Researcher: What surface does this nanobody cover on its target, the bacterial ribonuclease VapC?

Modeller: A mostly helical patch with adjoining loops, mixing hydrophobic and charged side chains. Structures and binding changes here are all computed, not measured in a lab.

Researcher: The target sequence is: MIGLDTGFFVELLRGRLDAIEIWRQLVEGEKEAVVSCLTLFELERLSLKGAISGSEILIEGIEAVCSILWIGTPELPSQAARLSHGLGIPAFDSLILASFLAADITAVYTTDSHLESYREKGVNIIRI

The starting nanobody, our initial reference, is: DVQLVESGGGLVQPGGSLRLSCAASESISNFLFMAWYRQGPGEQRELVAVINLDGETNYADSVKGRFTISRDNAKNMVYLLMSNLRPEDTAVYYCNRGSLLPWGQGTQVTVSS

Numbering runs sequentially along each chain, and mutations are always in the binder.

The first trial is V50E+D54Q+S99W. V50 rests against target G15, L17 and I20, D54 hydrogen-bonds to target S53, and S99 grazes target V27. Is predicted binding up, down or flat?

Modeller: Down sharply, with no reliable pose. Glutamate may be costly against a hydrophobic patch, though the three effects cannot be separated.

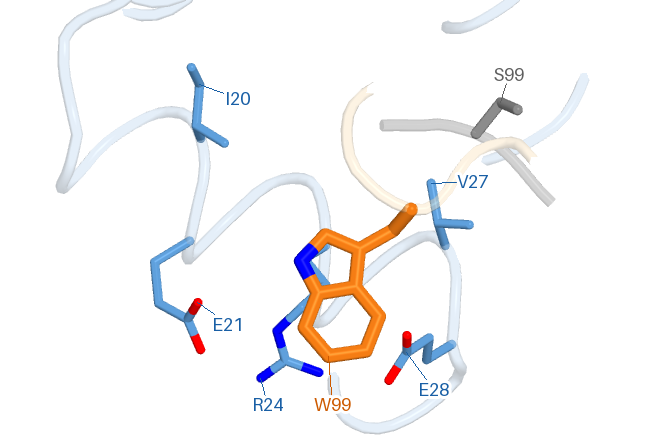
S99W overlaid on the reference pose near target R24, V27 and E28, with the old side chain gray, the new orange and target residues blue. In every panel, a dashed line is a polar contact in that particular model; some don't hold up in repeat predictions, and the text doesn't count them.

Researcher: Take L32Y+E56W. L32, in CDR1, nestles against target L13, G54, I57 and L58, while E56 brushes target R14. Better or worse?

Modeller: Much worse, the prediction says, and the binder's placement is uncertain. Tyrosine may be too large and polar for leucine's niche.

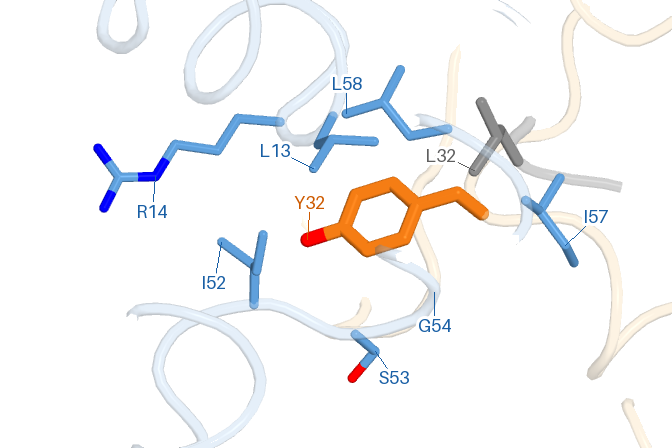
L32Y beside target L13, G54, I57 and L58.

Researcher: In L53I+Y59N+S99N, the old residues only skim the target: L53 at S53 and G54, Y59 at L17, S99 at V27. Is binding tightened or loosened?

Modeller: Greatly loosened in the model, without a dependable pose. Such faint contacts do not explain it.

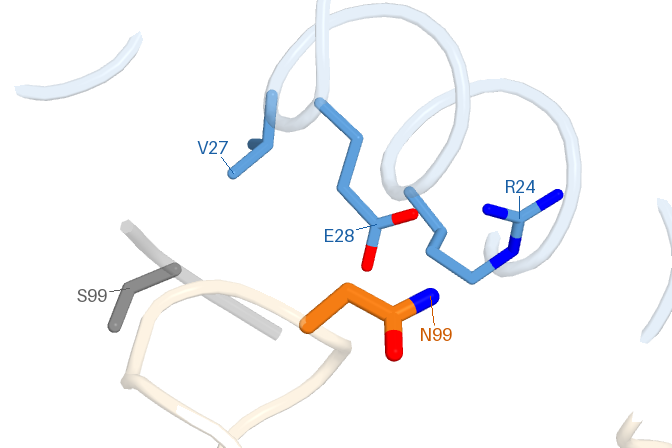
S99N overlaid on the reference pose near target R24, V27 and E28.

Researcher: L32F+L53M+E56Q changes the leucine against target L13, I57 and L58, plus two lightly touching CDR2 residues. Which way does the prediction move?

Modeller: Far down, with no convincing complex. Phenylalanine keeps position 32 hydrophobic, so shape may matter there as well.

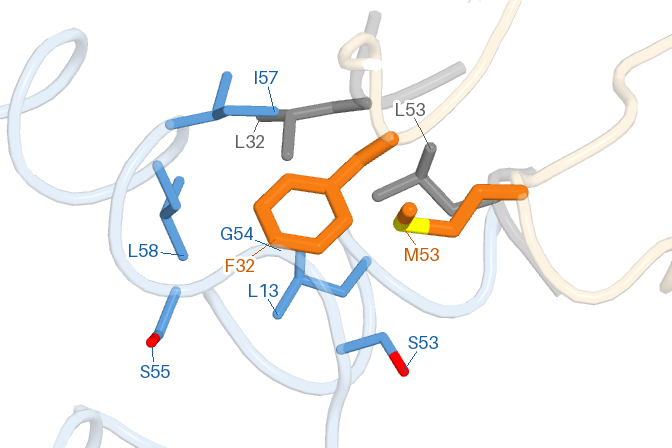
L32F and L53M overlaid on the reference pose near target L13, S53, I57 and L58.

Researcher: L32Y+N58S pairs that tyrosine with a change at N58, which hydrogen-bonds to the target backbone at R14 and G15 and lies against G15 and L17. Would it bind better or worse?

Modeller: Far worse, as modelled, and no pose is credible. Serine may be too short for those bonds, but L32Y could suffice alone.

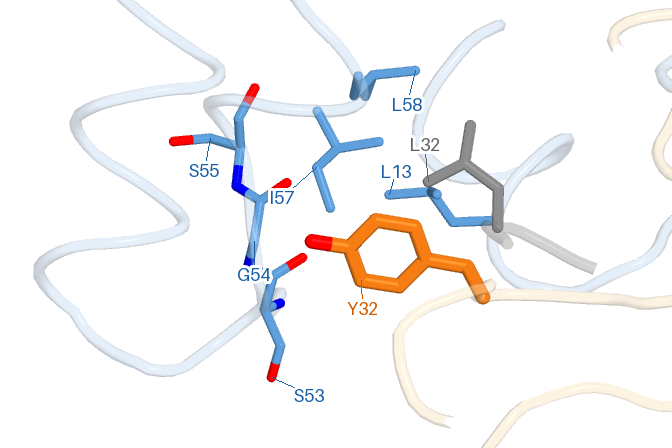
L32Y near target L13, G54, I57 and L58.

Researcher: L53W+Y59F+S99N revisits the light contacts with target S53, G54, L17 and V27. Tighter or looser?

Modeller: Much looser by prediction, with the docking unresolved. The same positions changed in the third trial, also with S99N, but the contacts single out no cause.

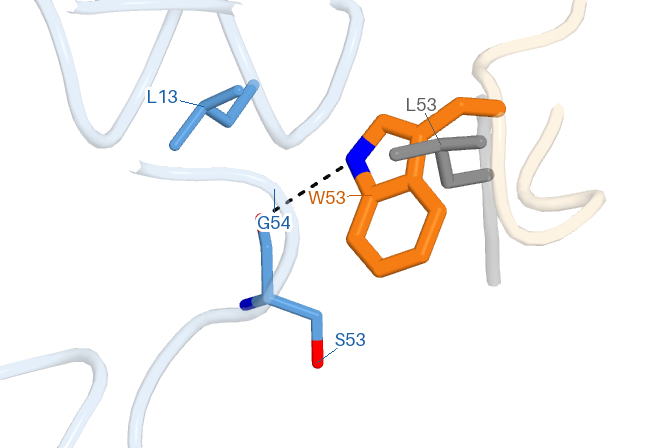
L53W beside target L13, S53 and G54.

Researcher: Consider F33M+G98M. F33 leans on target L12 and I20, and the backbone of G98, in CDR3, hydrogen-bonds to target W23. Up, down or flat?

Modeller: Steeply down in the prediction, with no trustworthy pose. Flexible methionine may replace the flat ring poorly, or crowd position 98.

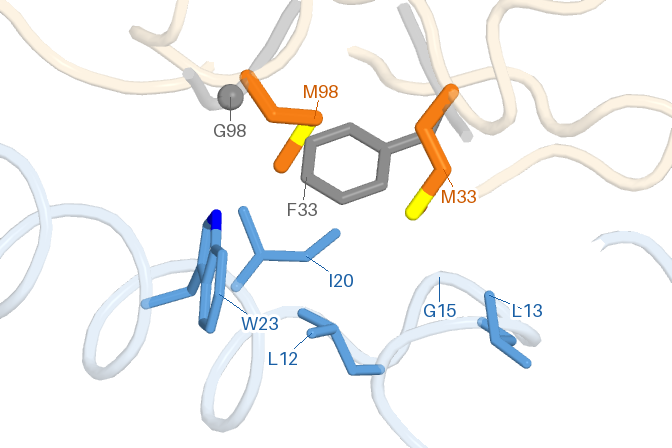
F33M and G98M near target L12, I20 and W23.

Researcher: In N30T+V50L+D54Q, N30 grazes target I57, V50 sits against target G15, L17 and I20, and D54 bonds to target S53. Does that help or hurt?

Modeller: It is predicted to hurt greatly, leaving the placement unsettled. Leucine could overfill valine's space, and glutamine could overshoot the serine.

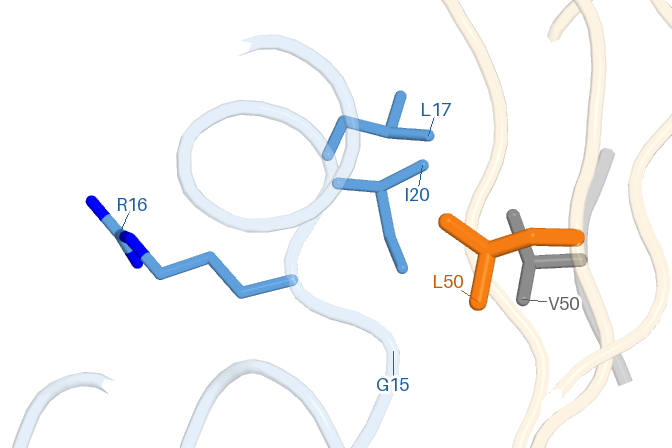
V50L facing target G15, L17 and I20.

Researcher: V50I+N58Y changes two residues that both meet target G15 and L17. Is the hold tightened or loosened?

Modeller: Markedly loosened, by the look of the prediction, and no clear pose emerges. Tyrosine probably cannot reproduce the asparagine's bonds to the target backbone, and both replacements add bulk.

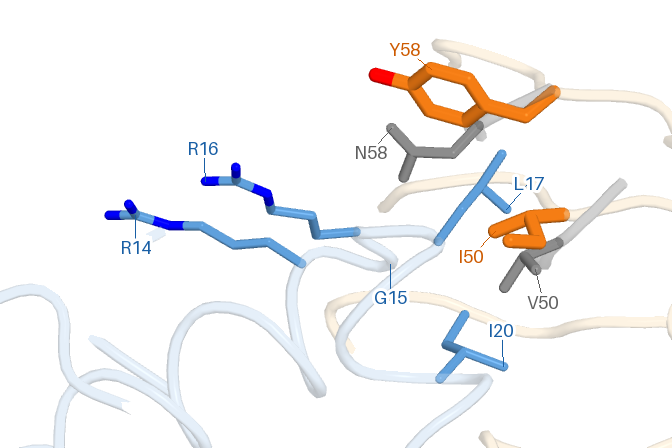
N58Y and V50I against target R14, G15, L17 and I20.

Researcher: Now N52D+G98P+S99N. N52 hydrogen-bonds to the backbone of target L13, G98 bonds to target W23, and S99 brushes target V27. Up, down or flat?

Modeller: The computed binding falls a long way, with no secure pose. Aspartate lacks asparagine's hydrogen-bond donor, and proline may distort CDR3.

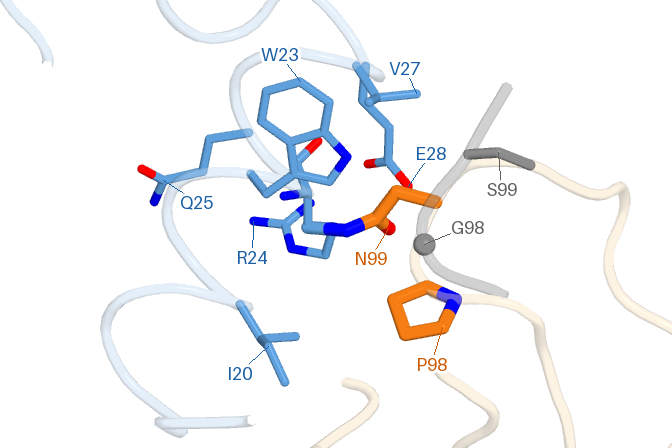
S99N and G98P near target W23, R24 and V27.

Researcher: D54G+E56D shortens the residue bonded to target S53 and the one skimming target R14. Better or worse?

Modeller: Predicted to be far worse, with the arrangement in doubt. Glycine removes the side chain that probably makes the serine bond, and may loosen CDR2.

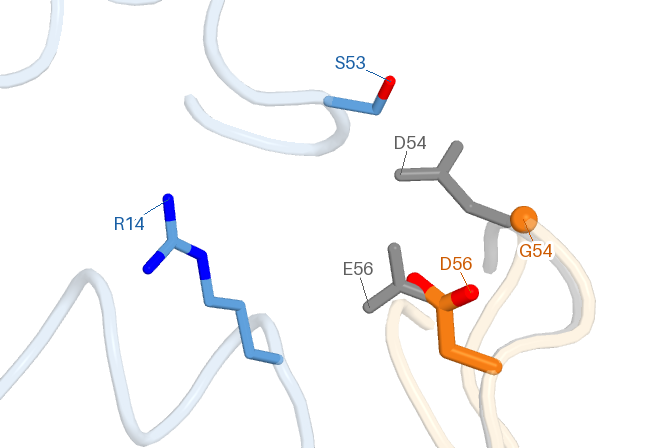
D54G and E56D overlaid on the reference pose near target R14 and S53.

Researcher: With S29T+S99G+L100M, S29 has no steady target contact, S99 grazes target V27, and L100 presses against it. Tightened or loosened?

Modeller: Tightened, according to the model, and this becomes the reference. T29 brushes target I57, G99 skims target R24 and E28, and M100 keeps the V27 contact. Glycine may let CDR3 settle, which would fit the losses with larger residues at 99, but no mutation is isolated.

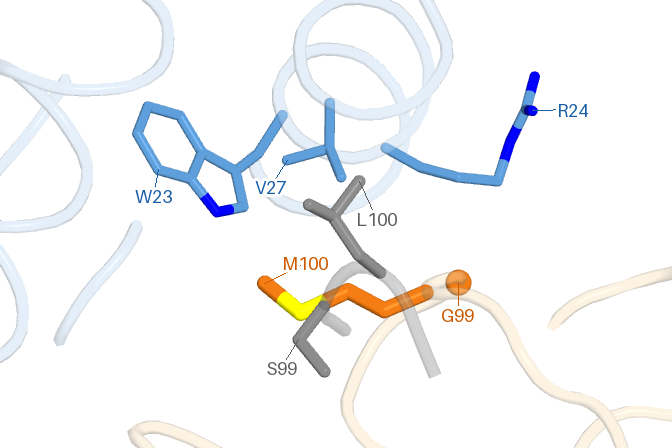
L100M and S99G, with the old binder overlaid on the new pose, near target W23, R24 and V27.

Researcher: On that reference comes L32V+E56R+Y59L. L32 lies against target L13, G54, I57 and L58, while E56 and Y59 lightly touch target R14 and L17. Up, down or flat?

Modeller: Far down, as computed, without a believable pose. Valine may underfill the niche, and arginine could repel target R14.

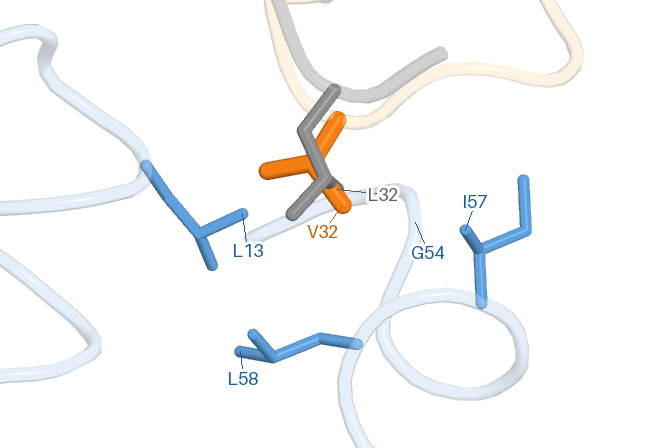
L32V facing target L13, G54, I57 and L58.

Researcher: In N30D+V50I+L53G, N30 grazes target I57, V50 meets target G15, L17 and I20, and L53 now skims target G54 and I57. Better or worse?

Modeller: Expected binding is much worse, and the pose is undetermined. Every replacement of V50 has been larger and part of a loss, suggesting a snug fit, though none came alone.

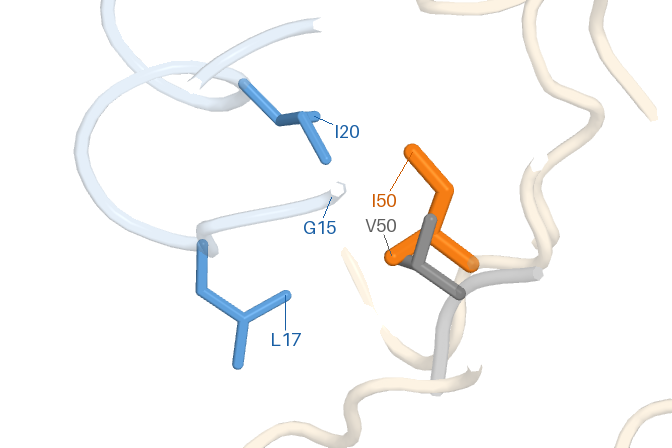
V50I beside target G15, L17 and I20.

Researcher: T29S+L32I+F33K reverts the threonine near target I57, swaps the leucine against target L13, I57 and L58 for its isomer, and replaces the ring on target L12 and I20. Tighter or looser?

Modeller: Far looser in the prediction, with no firm placement. Lysine brings charge to a hydrophobic surface, and isoleucine's earlier branching may fit poorly.

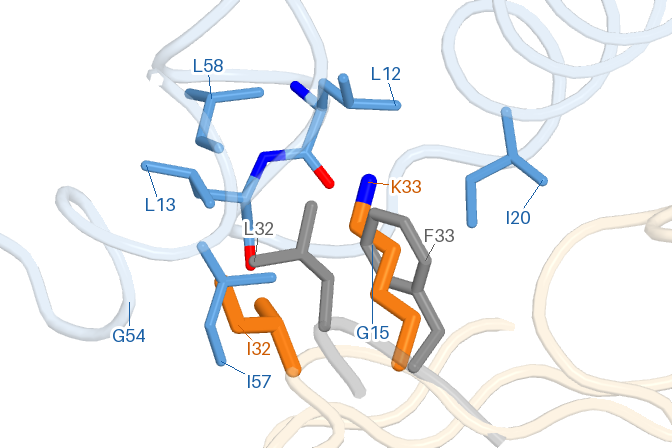
L32I and F33K overlaid on the reference pose near target L12, L13, I20 and I57.

Researcher: Take G98N+L101K. In this reference, G98 only brushes target I20 and R24, and L101 grazes target E28. Up, down or flat?

Modeller: Up, by prediction, so both mutations are kept. N98 restores the starting design's backbone hydrogen bond to target W23, and K101 lies against target E28, where opposite charges may help. Binder F33 gains contact with target W23, and binder Y37 and W103 with target R24, while L32 loses target L13 and F33 loses target L12. The binder seems to shift toward the helix bearing W23, though neither mutation can take sole credit.

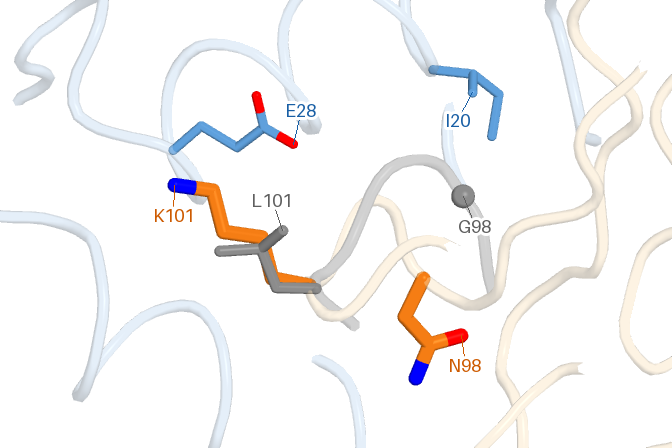
G98N and L101K near target I20 and E28.

Researcher: Which design is best overall?

Modeller: That one, carrying S29T+G98N+S99G+L100M+L101K. It is predicted to bind far better than the start, with a confidently modelled interface.

Its sequence is: DVQLVESGGGLVQPGGSLRLSCAASESITNFLFMAWYRQGPGEQRELVAVINLDGETNYADSVKGRFTISRDNAKNMVYLLMSNLRPEDTAVYYCNRNGMKPWGQGTQVTVSS

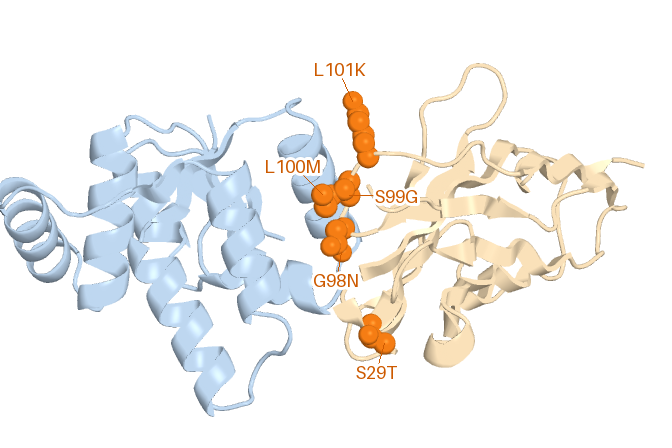
The final complex, target pale blue and binder pale orange, with side chains that differ from the start as orange spheres.

Researcher: So what does this target want from a binder?

Modeller: The predictions favor a closely fitted hydrophobic core: binder L32 against target G54, I57 and L58, aromatic F33 against target I20 and W23, and L47 and compact V50 against target L17 and I20. They also favor short polar side chains in CDR2, with N52 and N58 bonding to the target backbone from L13 to G15, and D54 to target S53. Framework Y37 and W103 flank target R24 and hydrogen-bond to target E21 and E28, respectively.

Both gains involve CDR3, where the favored combination is asparagine at 98, glycine at 99, methionine on target V27 and lysine beside target E28. The predictions argue against reshaping L32, enlarging V50 or residue 99, putting charge in the core, or disturbing the CDR2 hydrogen bonds. Since mutations always came in groups, each of these preferences remains an inference.